A phenylalanine on a helical face, with small and aliphatic side chains beside it and charged residues farther out, was the most distinctive feature of this site. The target was a four helix bundle protein from Clostridium, possibly a single domain of it, and the binder was a 66-residue minibinder. Nothing was tested at the bench: all structures and effects on binding were model predictions.

Target sequence: MKKSVLMEASFNVAVEAVNIYKHLLAKNEYVISKQFLRSATSIGVNIIEAKYSESKKDFIHKFRIALKECNETLYWLELIEYSEEFKIEEVNNISKKCNSILRMIVSSIQTCEKNLDNADNIKAD

Starting binder: SEYDEIMDRYARLFLNLLKDNKDLDVLRMALRALESFIKIMPPSAARRFGREVRETVGDVADRAGQ

Predicted complex (target, then binder):
Amino acid sequence: MKKSVLMEASFNVAVEAVNIYKHLLAKNEYVISKQFLRSATSIGVNIIEAKYSESKKDFIHKFRIALKECNETLYWLELIEYSEEFKIEEVNNISKKCNSILRMIVSSIQTCEKNLDNADNIKAD
Amino acid sequence: SEYDEIMDRYARLFLNLLKDNKDLDVLRMALRALESFIKIMPPSAARRFGREVRETVGDVADRAGQ
């Protein structure tokens, strides 16, 4: 079975997210830090769960959750970047990784949806 | 290992979060992820990993509740 570039990238984001979380804690930030950590680590958790899904529809569902978590993570990173007090150089790098992950998730969903649409078209015919 | 190495790395990340944090929201998040992994691991791996998680949870509960 092929090694997953997406799973490796999502784990790297999770590791970096822990470091950013600790940075925010050190600056007495306790709200954004927890929300960011949750969303960032959830990306990979949902991708892992999708690998063990029982159906293509369940796989797509898990990937859509990962997509939502990835978008939420990007939102928190933007807020951190725009904050004079909390911004940190690592935000730019992790944001680039998250955007790459986002594109991979979207591509995977589109491929799976195309396969389901073909099956539905056969049934409709 | 009989399951994806990436899952093992994630499990270790969440175990470290349990050990290093006292915030209930972070603990709950980490526990939920670990529970998810146990459910999808092969039975023998789930048993070995489950013992490690249970030991960690016990240590955290003793310190947090005491």
């Amino acid at each position: 079975m092929k090694k997953s570039v997406l799973m490796e990238a999502s784990f790297n984001v999770a590791v970096e997210a822990v470091n950013i979380y600790k940075h925010l804690l050190a600056k007495n930030e306790y709200v954004i830090s927890k929300q960011f950590l949750r969303s960032a680590t959830s990306i990979g958790v949902n991708i892992i769960e999708a690998k063990y899904s029982e159906s293509k529809k369940d796989f797509i569902h898990k990937f859509r959750i990962a997509l939502k978590e990835c978008n939420e993570t990007l939102y928190w990173l933007e807020l951190i970047e725009y904050s004079e007090e909390f911004k940190i150089e690592e935000v730019n790098n992790i944001s680039k990784k998250c955007n790459s992950i986002l594109r991979m998730i979207v591509s995977s969903i589109q491929t799976c949806e195309k396969n389901l649409d073909n099956a539905d078209n056969i049934k409709a015919d | 290992s009989e399951y994806d190495e990436i899952m093992d790395r994630y499990a270790r990340l969440f175990l470290n979060l349990l050990k290093d944090n006292k915030d209930l929201d972070v603990l709950r998040m980490a526990l939920r992820a670990l529970e998810s992994f146990i459910k999808i691991m092969p039975p023998s791996a789930a048993r070995r990993f489950g013992r490690e998680v249970r030991e960690t949870v016990g240590d955290v509960a003793d310190r947090a509740g005491q």

At the start, the binder's first helix lay across target F11, A14, V15 and V18, and its second ran from target K34 to Y52. Each mutant was built on the parent, meaning the best design so far, and compared with it.

The mutant R9Q, F14L, F37H was about level with the parent by the score and was not kept. Binder Q9 traded a salt bridge with target E8 for contact with V15. Binder L14 lost the phenylalanine's packing on target T41 and V45, while H37 moved from target V45 and I48 to F11. The pose shifted, and new contacts from binder Y3 may have offset the losses.

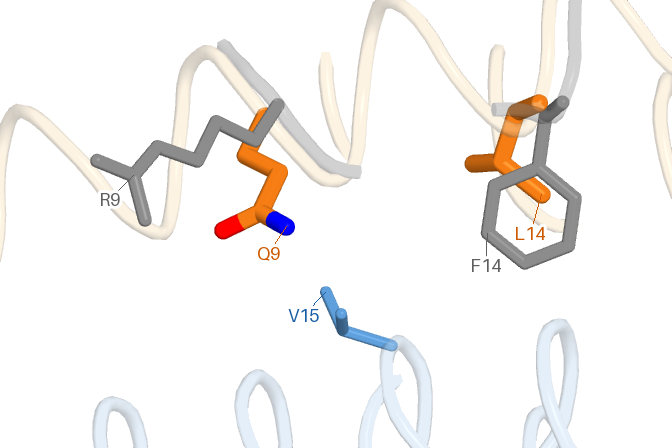
R9Q and F14L near target V15, with the old binder overlaid on the new pose, old side chains gray, new ones orange and target residues blue. The close-ups each come from a single predicted structure, whose polar contacts are dashed; some don't hold up in repeat predictions, and the text doesn't count them.

R9F with L17R came out far behind in the prediction, with no reliable pose. Binder R9 had paired with target E8, and L17 had rested on target V18 and L37. Phenylalanine could not form that salt bridge, and arginine brought a charge to a hydrophobic patch, so either swap could have contributed.

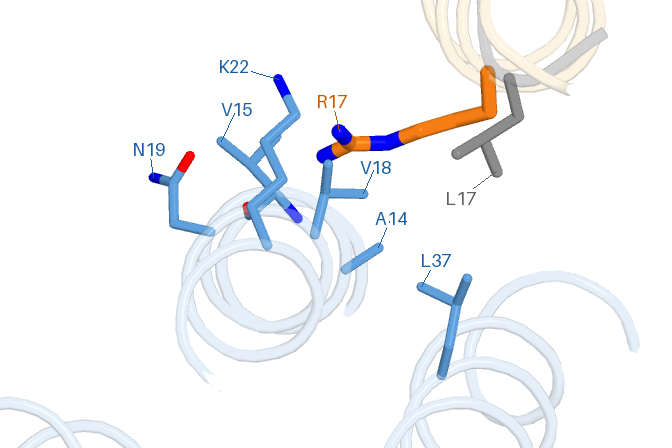
L17R overlaid on the parent's pose, near target V18, K22 and L37.

Y10K, V26A and M29L together were far inferior by the score, and the binder could not be placed with confidence. Binder Y10 had packed among target F11, A14, G44 and I48 and hydrogen bonded to the backbone of S10 and F11. A lysine charge probably suited that nonpolar hollow poorly, although the other swaps also altered side chains that had leaned on target L37.

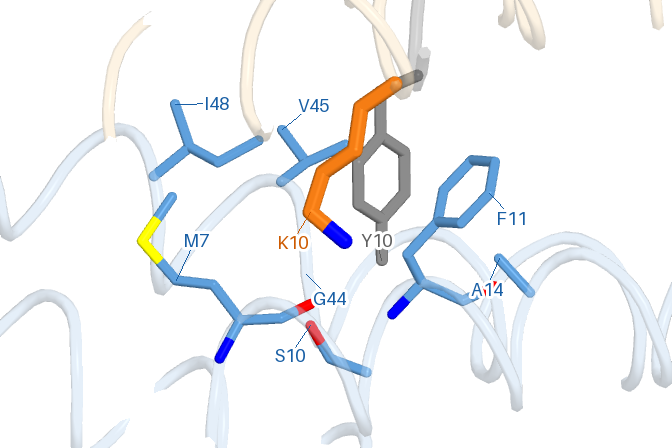
Y10K overlaid on the parent's pose, among target F11, A14, G44 and I48.

Combining Y3V with Y10V put the mutant far behind in the prediction, without a dependable pose. Binder Y3 had only grazed target Y52, making position 10 the likelier cause. Valine lacked the tyrosine's reach and hydroxyl, and perhaps nothing else filled the space beside target F11 and I48.

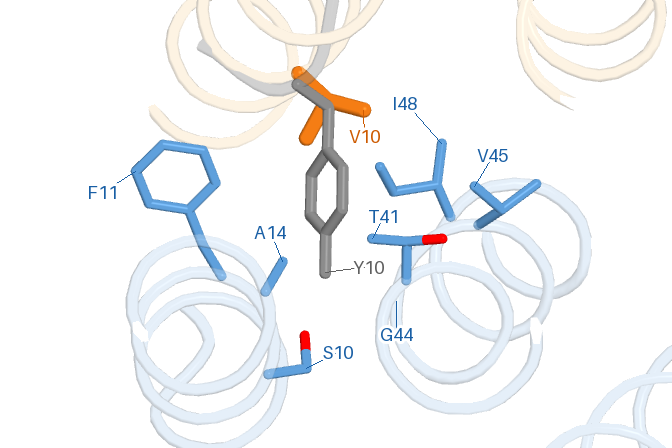
Y10V overlaid on the parent's pose, near target F11, A14 and I48.

By the score, D4G, L13V, F14I was inferior to the parent. Glycine removed the salt bridge to target K51. Binder V13 kept only target F11 of the leucine's partners, losing A14, V15 and V18, and binder I14 held target T41 but not V45. The smaller, beta-branched side chains seemed to cover this face less well, and binder Y10 lost its backbone hydrogen bonds too.

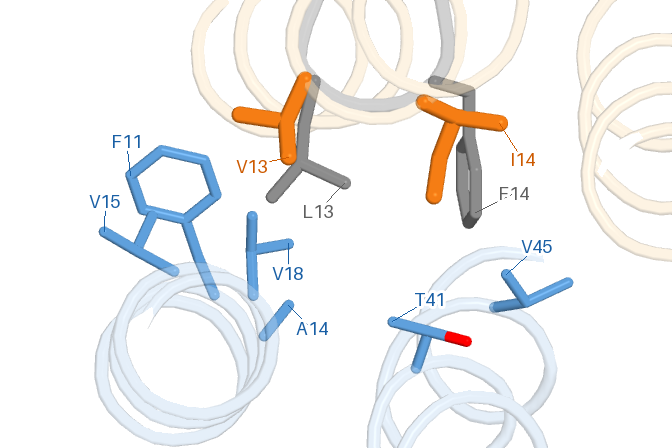
L13V and F14I facing target F11, V15, V18, T41 and V45.

Y10A with I40M came out ahead in the prediction and became the parent. Binder A10 only brushed target F11 and V15, but M40 reached target M7, F11, I48 and K51, where isoleucine had packed on Y52. The pose shifted, bringing binder Y3 against target K3 and M7 and breaking binder D4's salt bridge to target K51. The flexible methionine plausibly took over packing that the tyrosine had supplied, a replacement the earlier position 10 mutants lacked. Neither swap was tested alone.

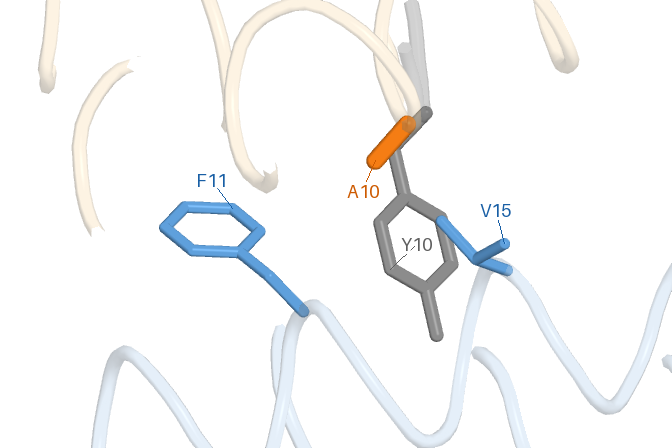
Y10A near target F11 and V15, with the old binder overlaid on the new pose.

The swaps D23S, D25Q and R32D gave a mutant inferior by the score. Both binder aspartates had formed salt bridges with target K34, which their neutral replacements could not do. Binder R32 had hydrogen bonded to target S42 and packed on V45, whereas the short D32 made no lasting contact. The pose moved, and the lost polar anchors were a likely reason for the decline.

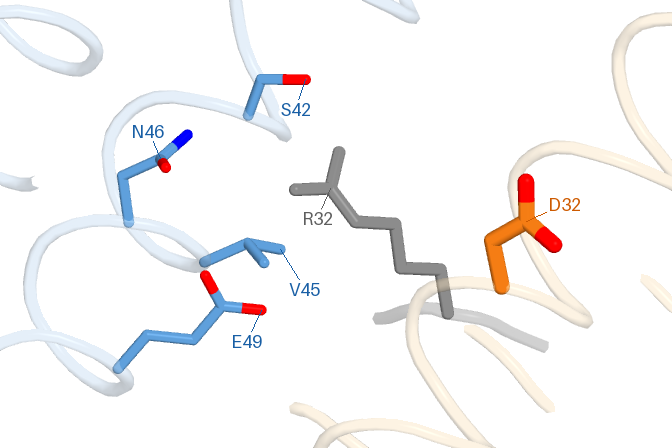
R32D near target S42, V45, N46 and E49.

M7I with M29I finished about even in the prediction, so the parent stayed. Binder I7 packed on target F11, and I29 on target L37 and R38, just as the methionines had. Binder F14 gained contact with target L37. Isoleucine appeared to be an adequate hydrophobic substitute at both positions.

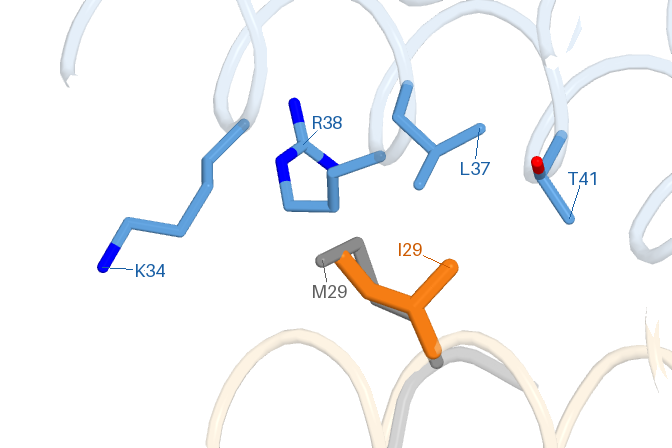
M29I beside target K34, L37, R38 and T41.

For V26D with M29W, the score was far inferior, and no trustworthy pose emerged. Binder V26 had packed against target K34, and M29 against target L37 and R38. Tryptophan may have been too bulky for that space, or a third aspartate too polar and too close to binder D23 and D25.

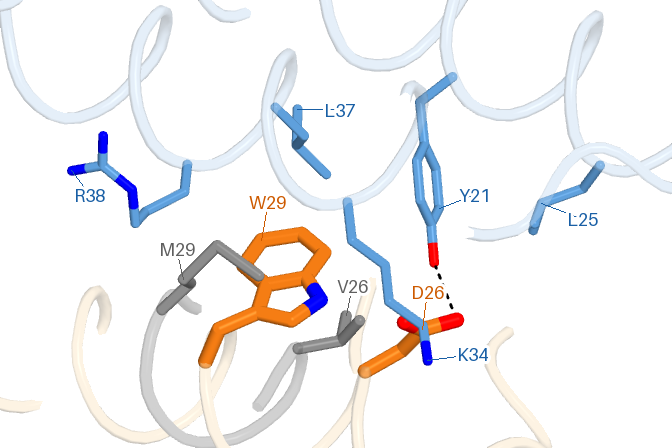
M29W and V26D near target Y21, K34, L37 and R38.

The mutant M7Y, R9Q, E35R fell far behind in the prediction. Binder Y7 kept target F11 and added target M7, binder Q9 still touched target V15, and position 35 made no steady contact either way. However, binder Y3 lost target M7 and F11. The new ring may have displaced it, though the shared result left that uncertain.

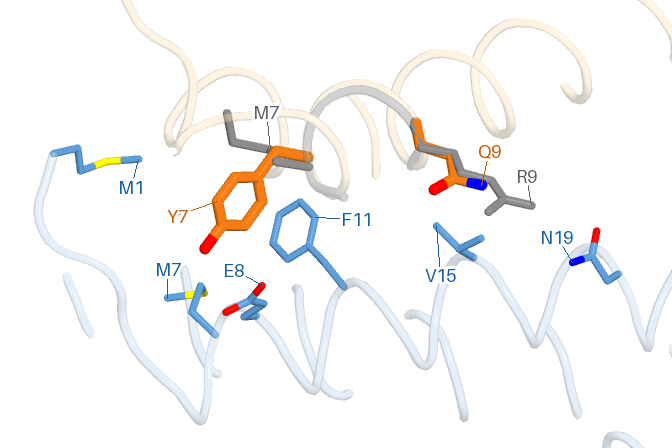
M7Y and R9Q near target M7, E8, F11 and V15.

I6S, D25Y and M29I made the design far inferior by the score. Binder I6 had packed on target F11, N12 and V15, while serine scarcely reached the surface. Binder Y25 lay against target K34 and R38 but gave up the salt bridge, and Y3 lost much of its packing. Since I29 kept the old contacts and had been tolerated before, the other swaps were the likelier causes.

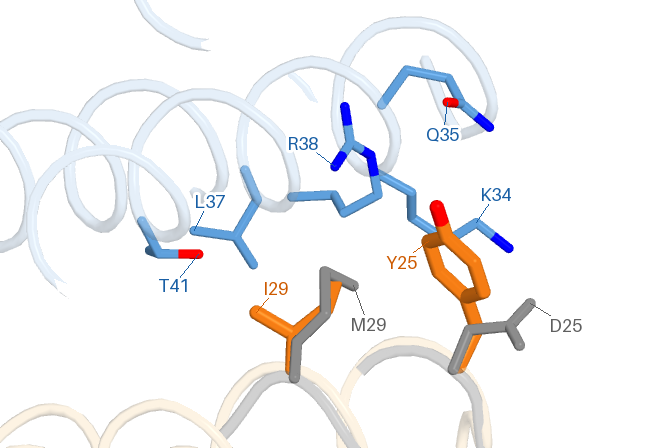
M29I and D25Y near target K34, L37 and R38.

F14L, M29I, D62E proved superior by the score and was carried forward as the parent. Binder L14 only skimmed target V18 and T41, where phenylalanine had packed on both and on A14. Meanwhile binder F37 gained target A14 and G44, and L17 gained target L37. Binder I29 kept target L37 and R38, and position 62 stayed out of steady contact. The smaller leucine may have let its neighbours settle closer, but no swap was isolated.

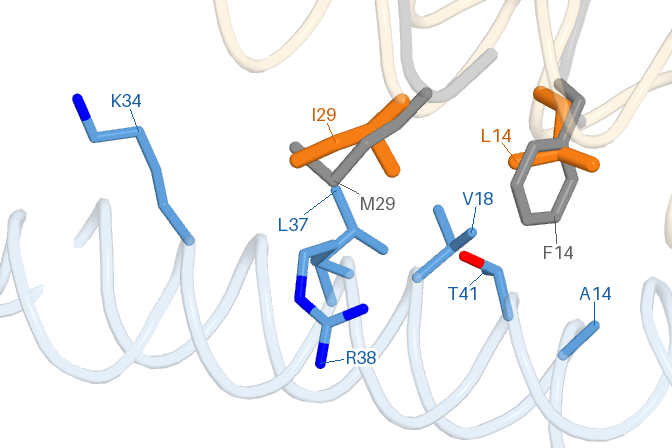
M29I and F14L near target A14, V18, L37, R38 and T41.

With S1E and A33M, the mutant came out far behind in the prediction. Binder position 1 lost only a faint contact with target K3. Where binder A33 had hardly met target T41 and V45, methionine packed on both and on F11 and A14, but binder L17 lost target V18 and L37. Extra bulk in the middle may have propped the surfaces apart.

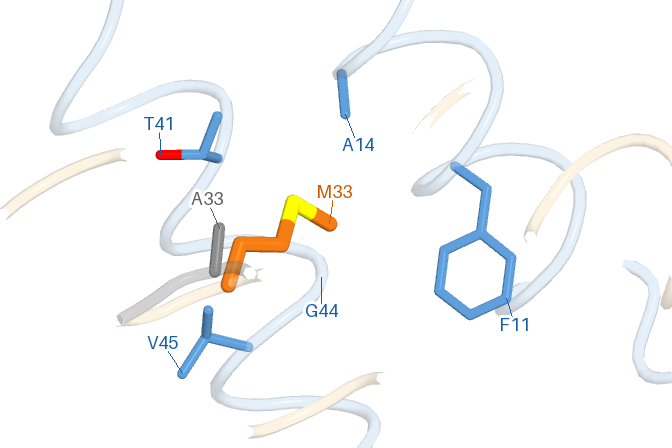
A33M among target F11, A14, T41, G44 and V45.

L17Y, N21I, K39R was far inferior by the score and yielded no convincing pose. Binder L17 had fitted among target V18, Y21 and L37, where tyrosine may have been too large. Isoleucine could not repeat binder N21's side-chain hydrogen bond to target Y21. Arginine preserved the charge of binder K39, which had paired with target E49 and held Y52, so it seemed the mildest swap.

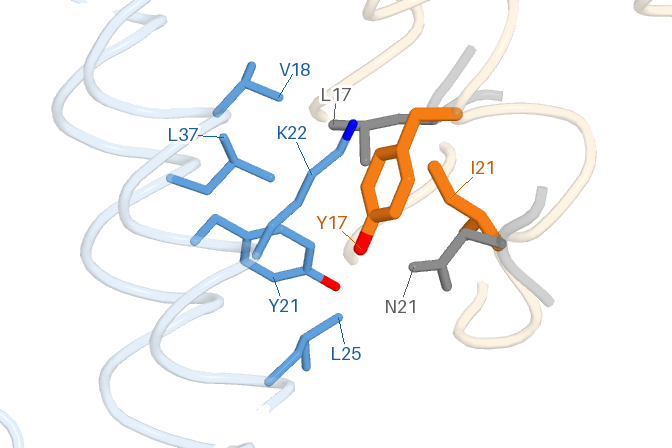
L17Y and N21I overlaid on the parent's pose, near target V18, Y21 and L37.

The prediction put Y3L, M7I, E55R roughly level with the parent, which was retained. Binder L3 kept target M7, E8 and F11 and lost only K3, suggesting that a ring was not essential there. Binder I7 still packed on target F11, and position 55 made no lasting contact before or after.

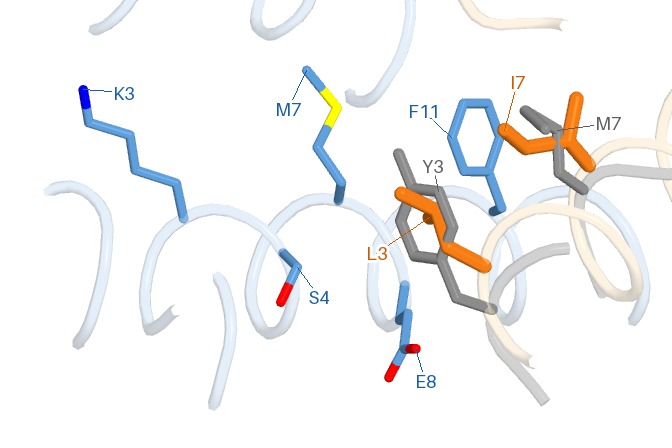
Y3L and M7I near target K3, M7, E8 and F11.

Y3L paired with L24P left the score essentially unchanged and was not adopted. Binder L3 again covered target M7, E8 and F11, and I6 picked up target E8. Neither residue at binder position 24 touched the target steadily. Proline was probably tolerated because it sat at the start of the second helix, where it disturbs backbone hydrogen bonding least.

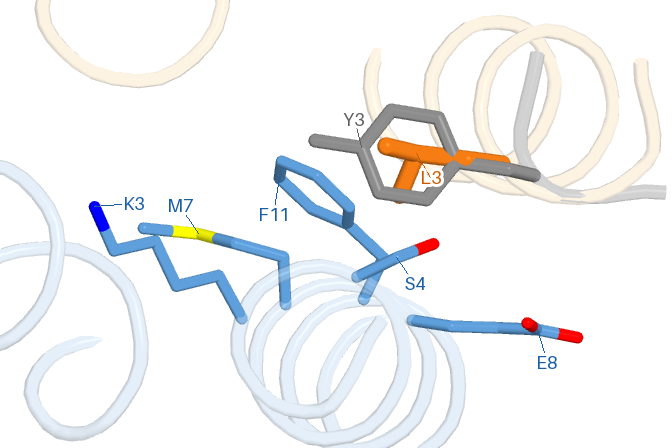
Y3L beside target K3, M7, E8 and F11.

M7I with A10Y landed far behind in the prediction. Unlike alanine, the restored binder Y10 packed on target F11, A14, G44, V45 and I48, and it hydrogen bonded to the backbone of T41. Yet the pose shifted, binder I7 moved from target F11 to I48 and Y52, and binder Y3 lost target M7, E8 and F11. M7I had been tolerated elsewhere, so the tyrosine probably competed for space now used by binder F37 and M40.

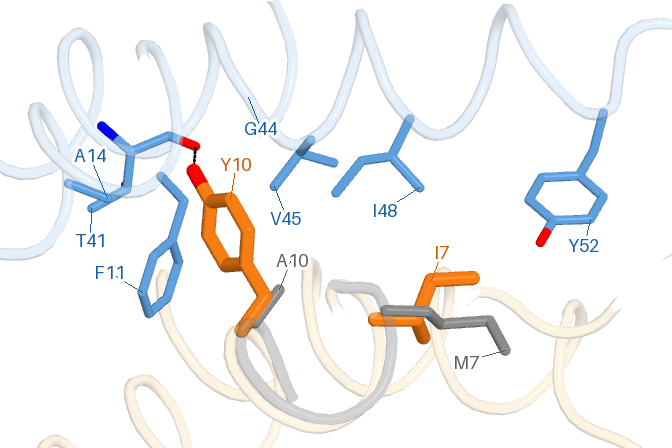
A10Y and M7I near target F11, T41, I48 and Y52, with the old binder overlaid on the new pose.

E2D, L17Y and D25M produced a mutant far inferior by the score, with no settled pose. Binder E2 had only grazed target E8, but methionine at 25 removed a salt bridge to target K34. Tyrosine again replaced the leucine nestled among target V18, Y21 and L37. Every swap at binder position 17 had accompanied a lost pose, suggesting a tight fit, although none was made alone.

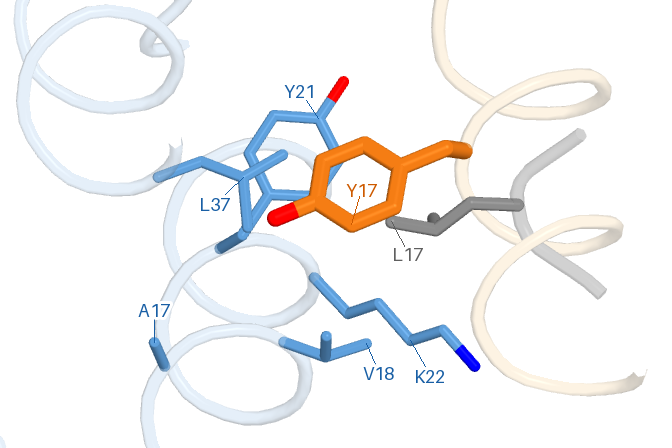
L17Y overlaid on the parent's pose, near target V18, Y21, K22 and L37.

The mutant I6R, M7I, D23Y came out far behind in the prediction. Binder R6 touched target E8 and hydrogen bonded to N12, but gave up the isoleucine's packing on F11 and V15. Binder Y23 lay against target Y30 and K34 without the aspartate's salt bridge, while I7 stayed on target F11. The new contacts apparently did not repay the lost hydrophobic cover and charge pairing.

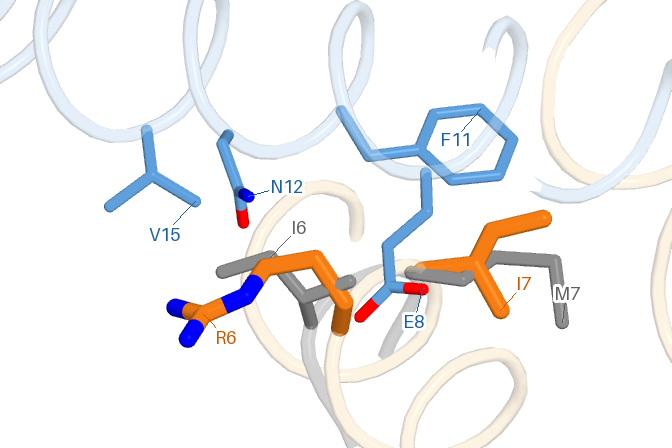
I6R and M7I near target E8, F11, N12 and V15.

The best design overall carried Y10A, F14L, M29I, I40M and D62E. It was superior to the start by the score, and its interface was predicted with confidence.

Final binder: SEYDEIMDRAARLLLNLLKDNKDLDVLRIALRALESFIKMMPPSAARRFGREVRETVGDVAERAGQ

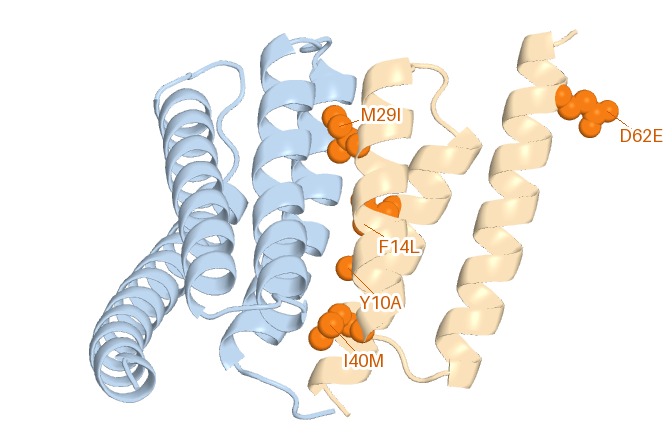
The whole final complex, with the target pale blue, the binder pale orange and side chains that differ from the start as orange spheres.

Overall, the predictions favored hydrophobic cover around target F11, supplied by binder Y3, I6, M7, F37 and M40. Leucine served about as well at position 3, and isoleucine at 7. Along the same face, they favored leucines at binder 13 and 17 over target V15, V18 and L37, valine at 26, and isoleucine or methionine at 29. Those contacts went with modest side chains nearby: leucine at binder 14, alanine at 33 and, once M40 was present, alanine at 10.

Around this core, the favored design kept polar partners: binder D23 and D25 for target K34, N21 for target Y21, R32 for target S42, and K39 for target E49 and Y52. Because the swaps came in groups, the individual preferences remained inferences. The predictions argued against removing the acids beside target K34, putting polar or charged residues at binder 6, 17 or 26, and adding bulk at 7, 10, 17, 29 or 33, even where the larger side chain made more contacts of its own.